# Minibinder substitutions against a bacterial DUF302 protein

The target was a DUF302 domain-containing protein from bacteria, or possibly one domain of it. Its binding site combined a helical face with neighboring strands and loops.

Target sequence: MDQMFFESRSRYGFEETVSRLSEIIPEGGWKVIHIHDLQETMRKNGKEVNPVKVIELCKPDYAYRLLSEDTLRIYSNMMPCRISVYEKEDGKTYVSRLNSAMLSSMIGGVVEDVMSQAYRDAESFIFYLIG

Starting minibinder, 81 residues: NLILRVLKRIKKYAKKYIEKNGFDYDLIVIVNKVYNKLELYLDGKATPEDAIEILEEFKKYYKDEDLIKEIDKVIEYLKKQ

The predicted pose of the binder on its target:
Amino acid sequence: MDQMFFESRSRYGFEETVSRLSEIIPEGGWKVIHIHDLQETMRKNGKEVNPVKVIELCKPDYAYRLLSEDTLRIYSNMMPCRISVYEKEDGKTYVSRLNSAMLSSMIGGVVEDVMSQAYRDAESFIFYLIG
Amino acid sequence: NLILRVLKRIKKYAKKYIEKNGFDYDLIVIVNKVYNKLELYLDGKATPEDAIEILEEFKKYYKDEDLIKEIDKVIEYLKKQ
Repeated sequence: MDQMFFESRSRYGFEETVSRLSEIIPEGGWKVIHIHDLQETMRKNGKEVNPVKVIELCKPDYAYRLLSEDTLRIYSNMMPCRISVYEKEDGKTYVSRLNSAMLSSMIGGVVEDVMSQAYRDAESFIFYLIG
Repeated sequence: NLILRVLKRIKKYAKKYIEKNGFDYDLIVIVNKVYNKLELYLDGKATPEDAIEILEEFKKYYKDEDLIKEIDKVIEYLKKQ
């Protein structure tokens, strides 16, 4: 309960990490919904930052289990799943994602079941990037 | 670096394990957690006790004798920190 986010160092550079995730996610049966280029957003607002992109990913069957229930839709704020990719001043590339296992265990029930599996799937995508 | 070496050995073990036994989500999750915690330790953002805890958790479930010996060397090193 002491970490809200997990961060891992990618063995690849920034552009290659994003590209590999964009291939890994569909191969794992998920969809890449959108990729937010936050560096570009900052540049358009007159601000310079190092590269950072946020990948939105979804497995519709998991999402349906929550979105089809009135009492569970409050948790849509945790959706879609996101993996952030960014470069730090050390020149290395990192990925982060929410500690969804911790958060879902606090809720329990169907939410915990769905989000635990989503967490495990996302970690399997991260596994290919580290080491 | 002792920490970096054990990380590489754990990843190599996991890849070999998956090749022989098939996909294993529990192994993937624990390997990612080990990397996360040991990297935080190297950055000064986690304690030696945090690093020991995740290594002990790994050892509970994955009992390769040679790997356990290497992990134990790291745990003993961490205890002195």

At the outset, binder helices 1 and 2 met the target helix between Y119 and F127 and the loop residues I130 and G131. Helix 2 also reached the backbone of a target strand at E7 and R9.

All structures and changes in binding described here were computed, with none measured in the lab. Each mutant was made from, and compared with, the best design up to that point, called the parent.

## 1. I28->L

The I28->L mutant was predicted to bind the target less avidly than the parent. In binder helix 2, I28 had rested against target E123, S124 and F127. With leucine there, the complex could not be modelled reliably. The two side chains are equal in size but branch at different carbons, so this spot may have depended on shape as well as hydrophobicity. The starting design remained the parent.

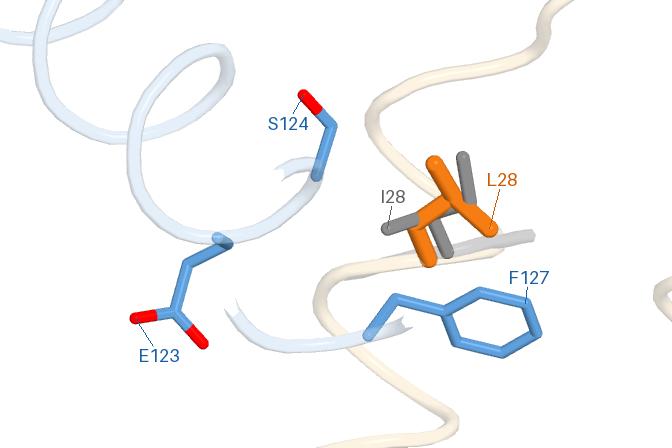
Binder I28->L, with the old side chain in gray, the new one in orange, and target E123, S124 and F127 in blue. The close-ups each come from a single predicted structure, whose polar contacts are dashed; the text counts only contacts that most of the models share.

## 2. K15->E

Binding was computed for K15->E, which helped it greatly. K15, in binder helix 1, had placed a positive charge close to target R11. Glutamate removed that pairing of like charges and lay against target F127. Relief of repulsion was the likely reason for the gain, perhaps aided by the new packing and by longer-range attraction to the arginine. This mutant became the parent.

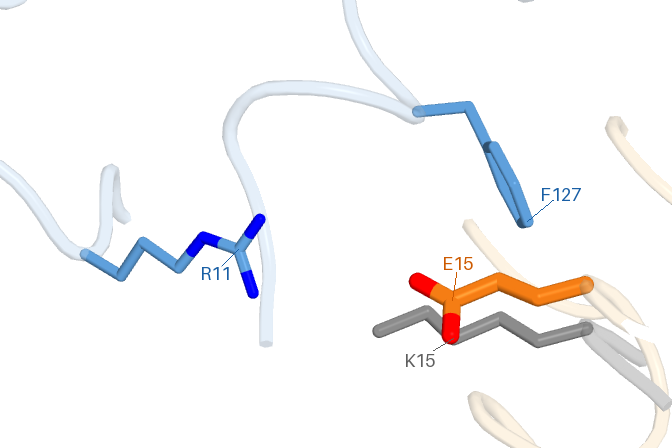
Binder K15->E beside target R11 and F127.

## 3. D26->Y/Y35->N

Applied to the parent, D26->Y/Y35->N strongly disfavored predicted binding. Both positions lay in binder helix 2, where D26 had formed a salt bridge with target R120 and Y35 had covered target I130 and G131. The mutant had no dependable placement on the target. Tyrosine lacks the charge for a salt bridge, and asparagine offers little of a ring's packing surface, so either loss could have mattered. Neither substitution was kept.

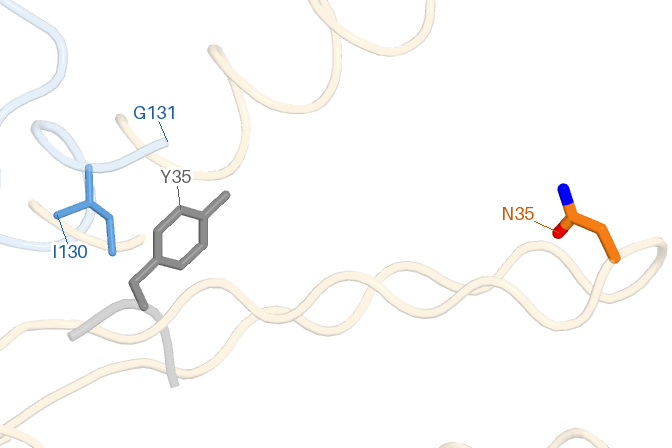
Binder Y35->N, overlaid on the parent's pose, with target I130 and G131.

## 4. K11->W/N32->F

The K11->W/N32->F mutant was expected to bind far less avidly than the parent. K11, in binder helix 1, had hydrogen-bonded to the backbone of target F127 and I130. Tryptophan kept only the F127 bond, while contacting target F127, Y128, I130 and G131. N32, in binder helix 2, had hydrogen-bonded to both the side chain and backbone of target E123. Phenylalanine gave up those bonds and sat among target S8, E123, I126, F127 and I130.

The binder also shifted. Its E15 and I18 left target F127, its Y25 lost a hydrogen bond to target D121, and its K8 approached the like-charged target R11. The bulky rings apparently displaced more useful contacts than they supplied, though their effects could not be separated. The parent was retained.

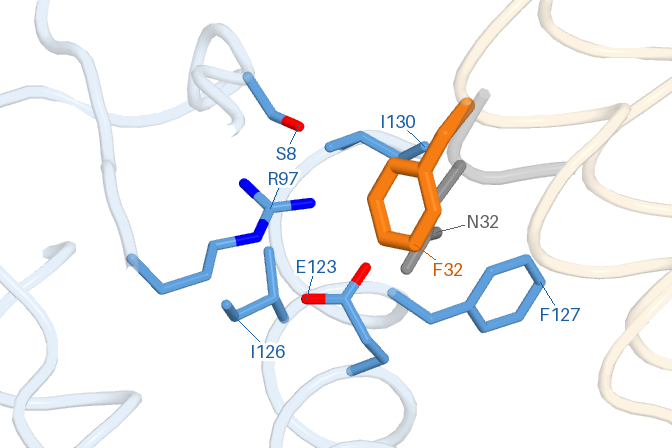
Binder N32->F among target S8, R97, E123, I126, F127 and I130.

## 5. Y25->P/V31->I

Binding was modelled for Y25->P/V31->I, and the pair hurt it. Near the start of binder helix 2, Y25 had leaned on target R120 and hydrogen-bonded to target D121. Proline preserved only the R120 contact. Farther along, binder position 31 met target F127 as either valine or isoleucine. The missing hydrogen bond and crowding by the larger isoleucine were both possible causes, and this mutant alone could not distinguish them. It was set aside.

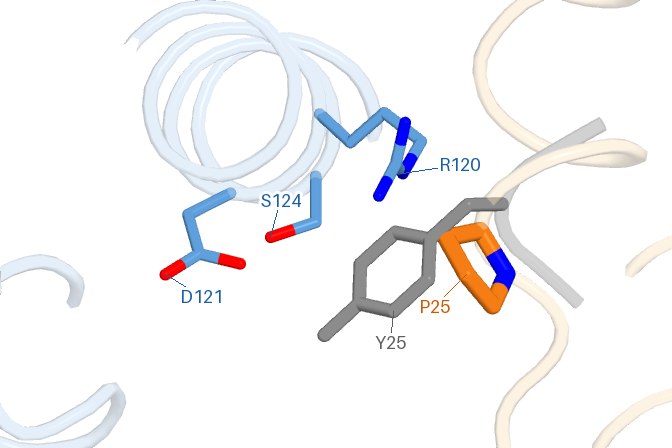
Binder Y25->P with target R120, D121 and S124.

## 6. Y25->P/D72->E

In the parent background, Y25->P/D72->E was predicted to be roughly binding-neutral. Proline again kept the contact with target R120 and lost the bond to target D121. Position 72, in binder helix 4, had no lasting contact with the target before or after.

Unless D72->E compensated indirectly, proline was therefore tolerated, as it often is in a helix's first turn. That pointed to V31->I as the likelier problem in mutant 5, although it was not tested alone. The parent stayed unchanged.

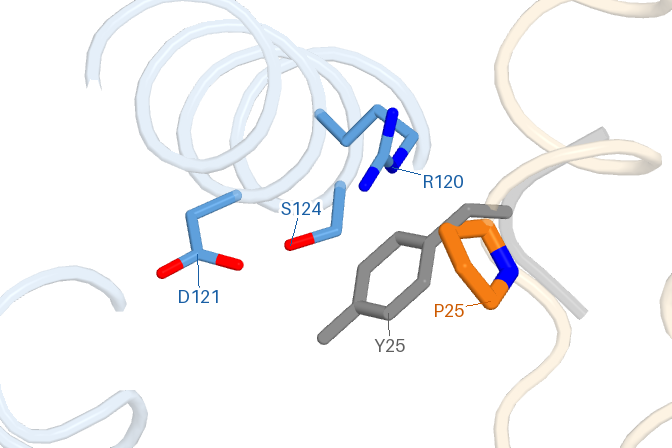
Target R120, D121 and S124 around the binder substitution Y25->P.

## 7. Y35->S/N36->S

The Y35->S/N36->S mutant was predicted to bind much more weakly than the parent. Where the ring of binder Y35 had spanned target I130 and G131, serine only grazed I130. Binder S36 preserved the hydrogen bond that asparagine had made to the backbone of target E7. New contacts from binder N32 to target I130 and from binder K33 to target F6 did not make up the difference. Loss of the tyrosine's packing was the simplest reading and agreed with mutant 3, but both mutants carried a second substitution. The pair was dropped.

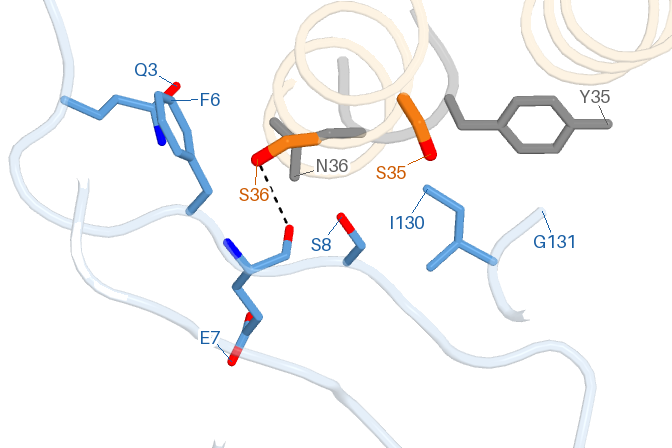
Binder Y35->S/N36->S with target Q3, F6, E7, S8, I130 and G131.

## 8. E39->Q

When binding was computed for E39->Q, the substitution hurt it. E39, in binder helix 2, had only brushed target R9 in this parent, and glutamine made no persistent contact. Because glutamine has nearly the same shape but no charge, the result suggested that attraction to the arginine was useful even with little direct contact. E39 was retained.

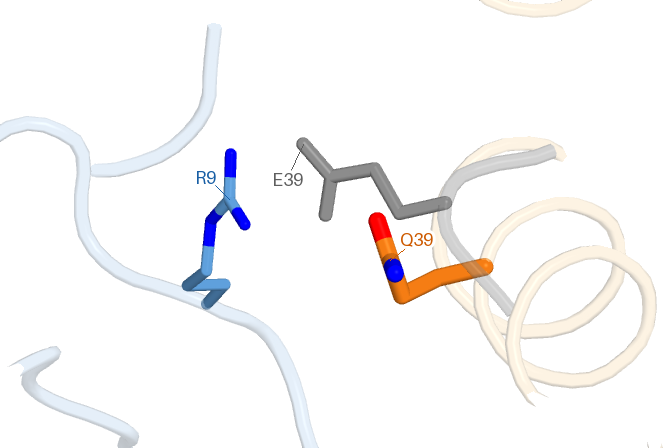
Binder E39->Q near target R9.

## 9. K11->L/D26->L

Introduced into the parent, K11->L/D26->L heavily disfavored binding in the prediction. No trustworthy bound arrangement emerged. Leucine side chains could reproduce neither the hydrogen bonds from binder K11 to the backbone of target F127 and I130 nor the salt bridge from binder D26 to target R120. Any benefit from removing the lysine's charge near target R11 was apparently outweighed. The parent was kept.

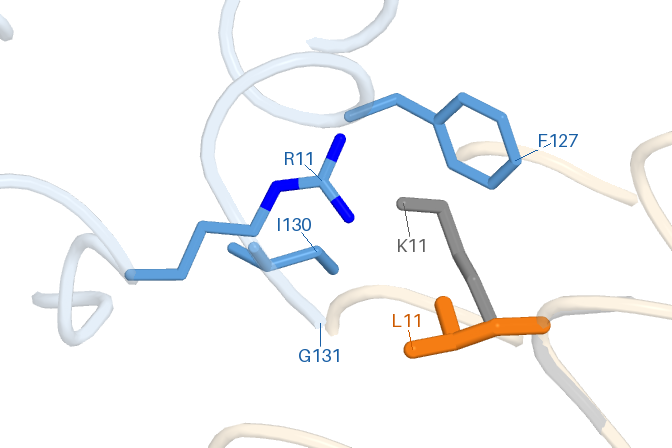
Binder K11->L, superimposed on the parent's pose, with target R11, F127, I130 and G131.

## 10. D26->N/N32->F

The D26->N/N32->F mutant was expected to bind far less avidly than the parent. Its position on the target was too uncertain to assign contacts. Asparagine kept the size of binder D26 but removed the charge that had paired with target R120, while phenylalanine could not make the hydrogen bonds from binder N32 to target E123. Since N32->F had also been part of the large loss in mutant 4, the salt bridge could not be singled out. Neither substitution was carried forward.

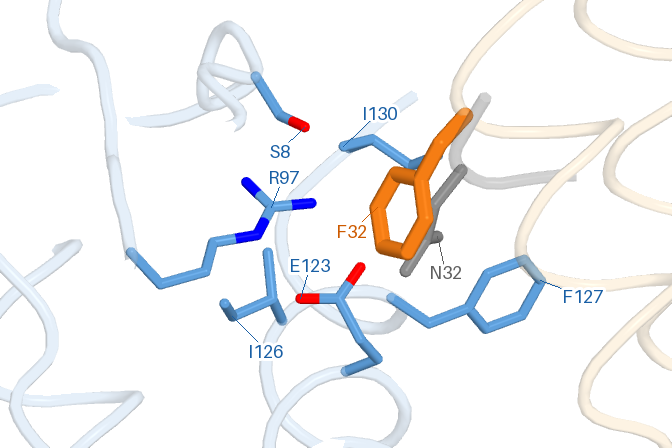
Binder N32->F with target S8, R97, E123, I126, F127 and I130.

## 11. E15->D/I18->M

Binding was modelled for E15->D/I18->M, which helped it. Both helix 1 positions had contacted target F127. The shorter aspartate scarcely reached the ring but conserved the negative charge, and methionine stayed against it. Elsewhere, binder K11 gained packing with target I130 and G131 while losing its hydrogen bond to the F127 backbone, and binder Y25 gained packing with target D121.

Flexible methionine may have let the helix settle more comfortably, but the gain could be assigned only to the pair. This mutant became the parent.

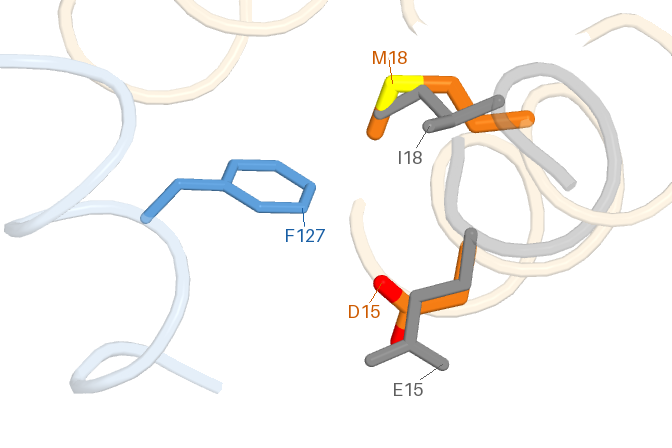
Binder E15->D/I18->M around target F127.

## 12. Y25->Q/K37->R

Applied to the parent, Y25->Q/K37->R favored predicted binding. Binder Y25 had hydrogen-bonded only to target D121, whereas glutamine bonded to target Q117, D121 and S124 and still lay against R120. An amide can both donate and accept hydrogen bonds, which plausibly suited these polar residues on successive helical turns.

Later in binder helix 2, K37->R exchanged a hydrogen bond to target Q3 for packing with target M1, which binder A46 and D50 now also met. Binder V29 gained contact with target R120, and binder I28 lost contact with target E123. Either substitution could have driven the improvement, and both passed into the new parent.

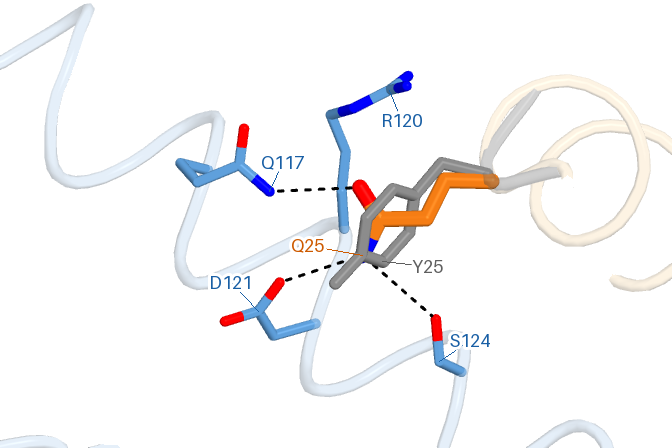
Binder Y25->Q with target Q117, R120, D121 and S124.

## 13. A14->M/K33->F

The A14->M/K33->F mutant was predicted to bind much less avidly than the parent. The small A14 of binder helix 1 had sat against target F127, yet the longer methionine hardly touched it. In helix 2, K33 had skimmed target F6 and Y119, and phenylalanine instead pressed against target M1 and F6. Binder V29 lost its contact with target Y119. Added bulk at one or both positions probably disturbed the close fit of the helices. The mutant was discarded.

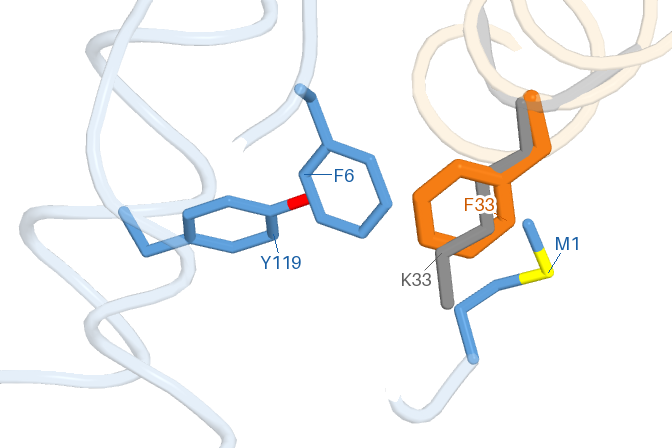
Binder K33->F beside target M1, F6 and Y119.

## 14. K11->D/D26->T

Binding was computed for K11->D/D26->T, and the pair hurt it severely. The mutant yielded no credible model of the complex. Although aspartate might have complemented target R11, it is much shorter than lysine and could not donate the hydrogen bond that binder K11 had made to the backbone of target I130. Threonine, meanwhile, removed the charge facing target R120. As in mutant 9, the two positions could not be judged separately, and the parent stood.

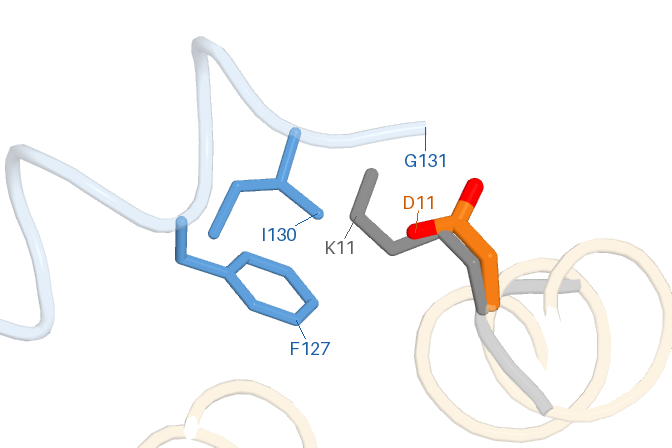
Binder K11->D, placed on the parent's pose, with target F127, I130 and G131.

## 15. K33->I/E39->Q

Added to the parent, K33->I/E39->Q disfavored modelled binding. Neither new side chain held a stable contact, so the light touch of binder K33 on target F6 and Y119 disappeared along with the hydrogen bond from binder E39 to the backbone of target R9. Binder K11 also lost its bond to target I130, and binder V29 left target Y119. E39->Q had been unfavorable alone in an earlier parent, which left the role of K33->I uncertain. Both were dropped.

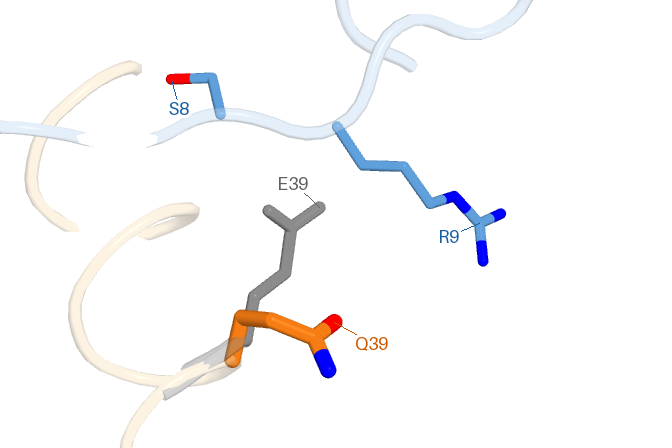
Binder E39->Q with target S8 and R9.

## 16. D15->Y

The D15->Y mutant was expected to bind less avidly than the parent. Tyrosine rested on target F127, which aspartate had scarcely reached, and binder K11 regained its hydrogen bond to that residue's backbone. These added contacts did not explain the loss. Taken with the lysine and glutamate variants, the result suggested that negative charge in the vicinity of target R11 mattered more here than packing. D15 was retained.

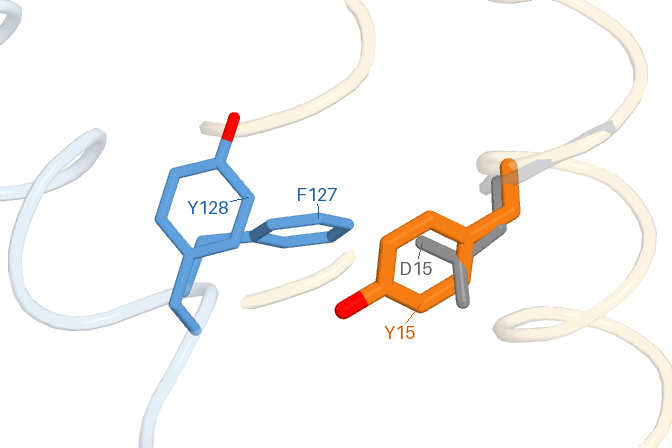
Binder D15->Y beside target F127 and Y128.

## 17. E53->D

Binding was modelled for E53->D, which neither helped nor hurt appreciably. E53, in binder helix 3, had made only glancing contact with target M1, and the shorter aspartate had no consistent contact. Losing so marginal an interaction while keeping the charge apparently cost little. The parent was left as it was.

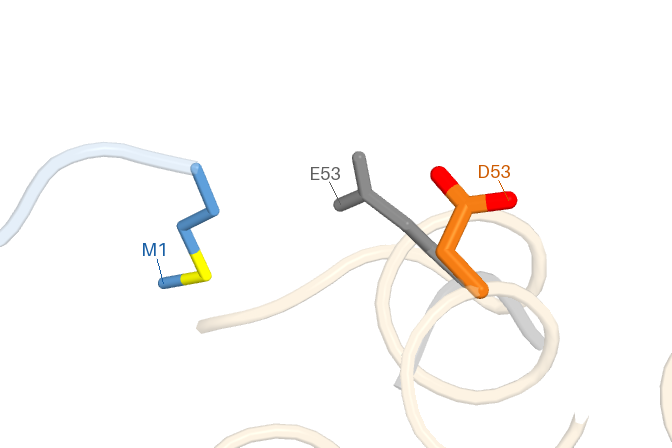
Binder E53->D near target M1.

## The resulting design

Mutant 12 was the best design overall and was predicted to bind far better than the starting sequence, with a confidently modelled interface. It carried K15->D/I18->M/Y25->Q/K37->R, with position 15 having passed through glutamate.

Final sequence: NLILRVLKRIKKYADKYMEKNGFDQDLIVIVNKVYNRLELYLDGKATPEDAIEILEEFKKYYKDEDLIKEIDKVIEYLKKQ

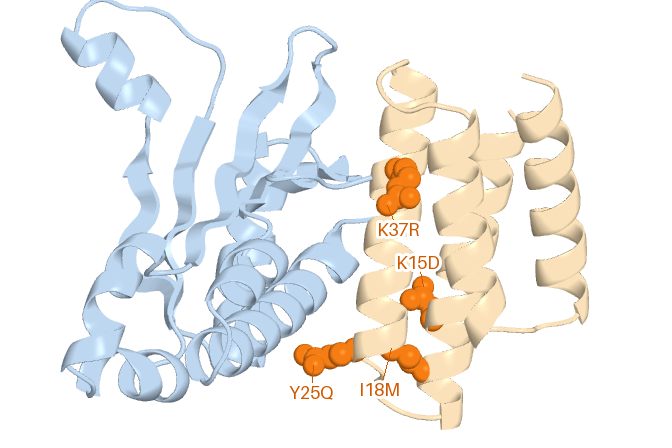
The whole final complex, with the target in pale blue, the binder in pale orange, and side chains that differ from the start as orange spheres.

## What the predictions favored

The predictions favored a close hydrophobic fit around target F127, supplied by binder A14, M18, I28 and V31, with the aromatic Y35 covering target I130 and G131. Isoleucine was preferred over leucine at position 28. Support for the other four residues came from double mutants and was less direct.

Around that center, they favored matched polar side chains. Single substitutions supported acidic residues at binder positions 15 and 39, toward target R11 and R9. Double mutants were consistent with a need for binder D26 opposite target R120, a long hydrogen-bond donor at position 11 for the target I130 backbone, and the N32 amide at target E123. Binder Q25, bridging target Q117, D121 and S124, was favored together with binder R37 against target M1.

The changes to avoid, by these predictions, were a positive charge at binder position 15, loss of the acids at 15, 26 or 39, a small side chain at 35, and extra bulk at 14 or 31. Large aromatic replacements for polar interface residues were also disfavored, even when they added contact with the target.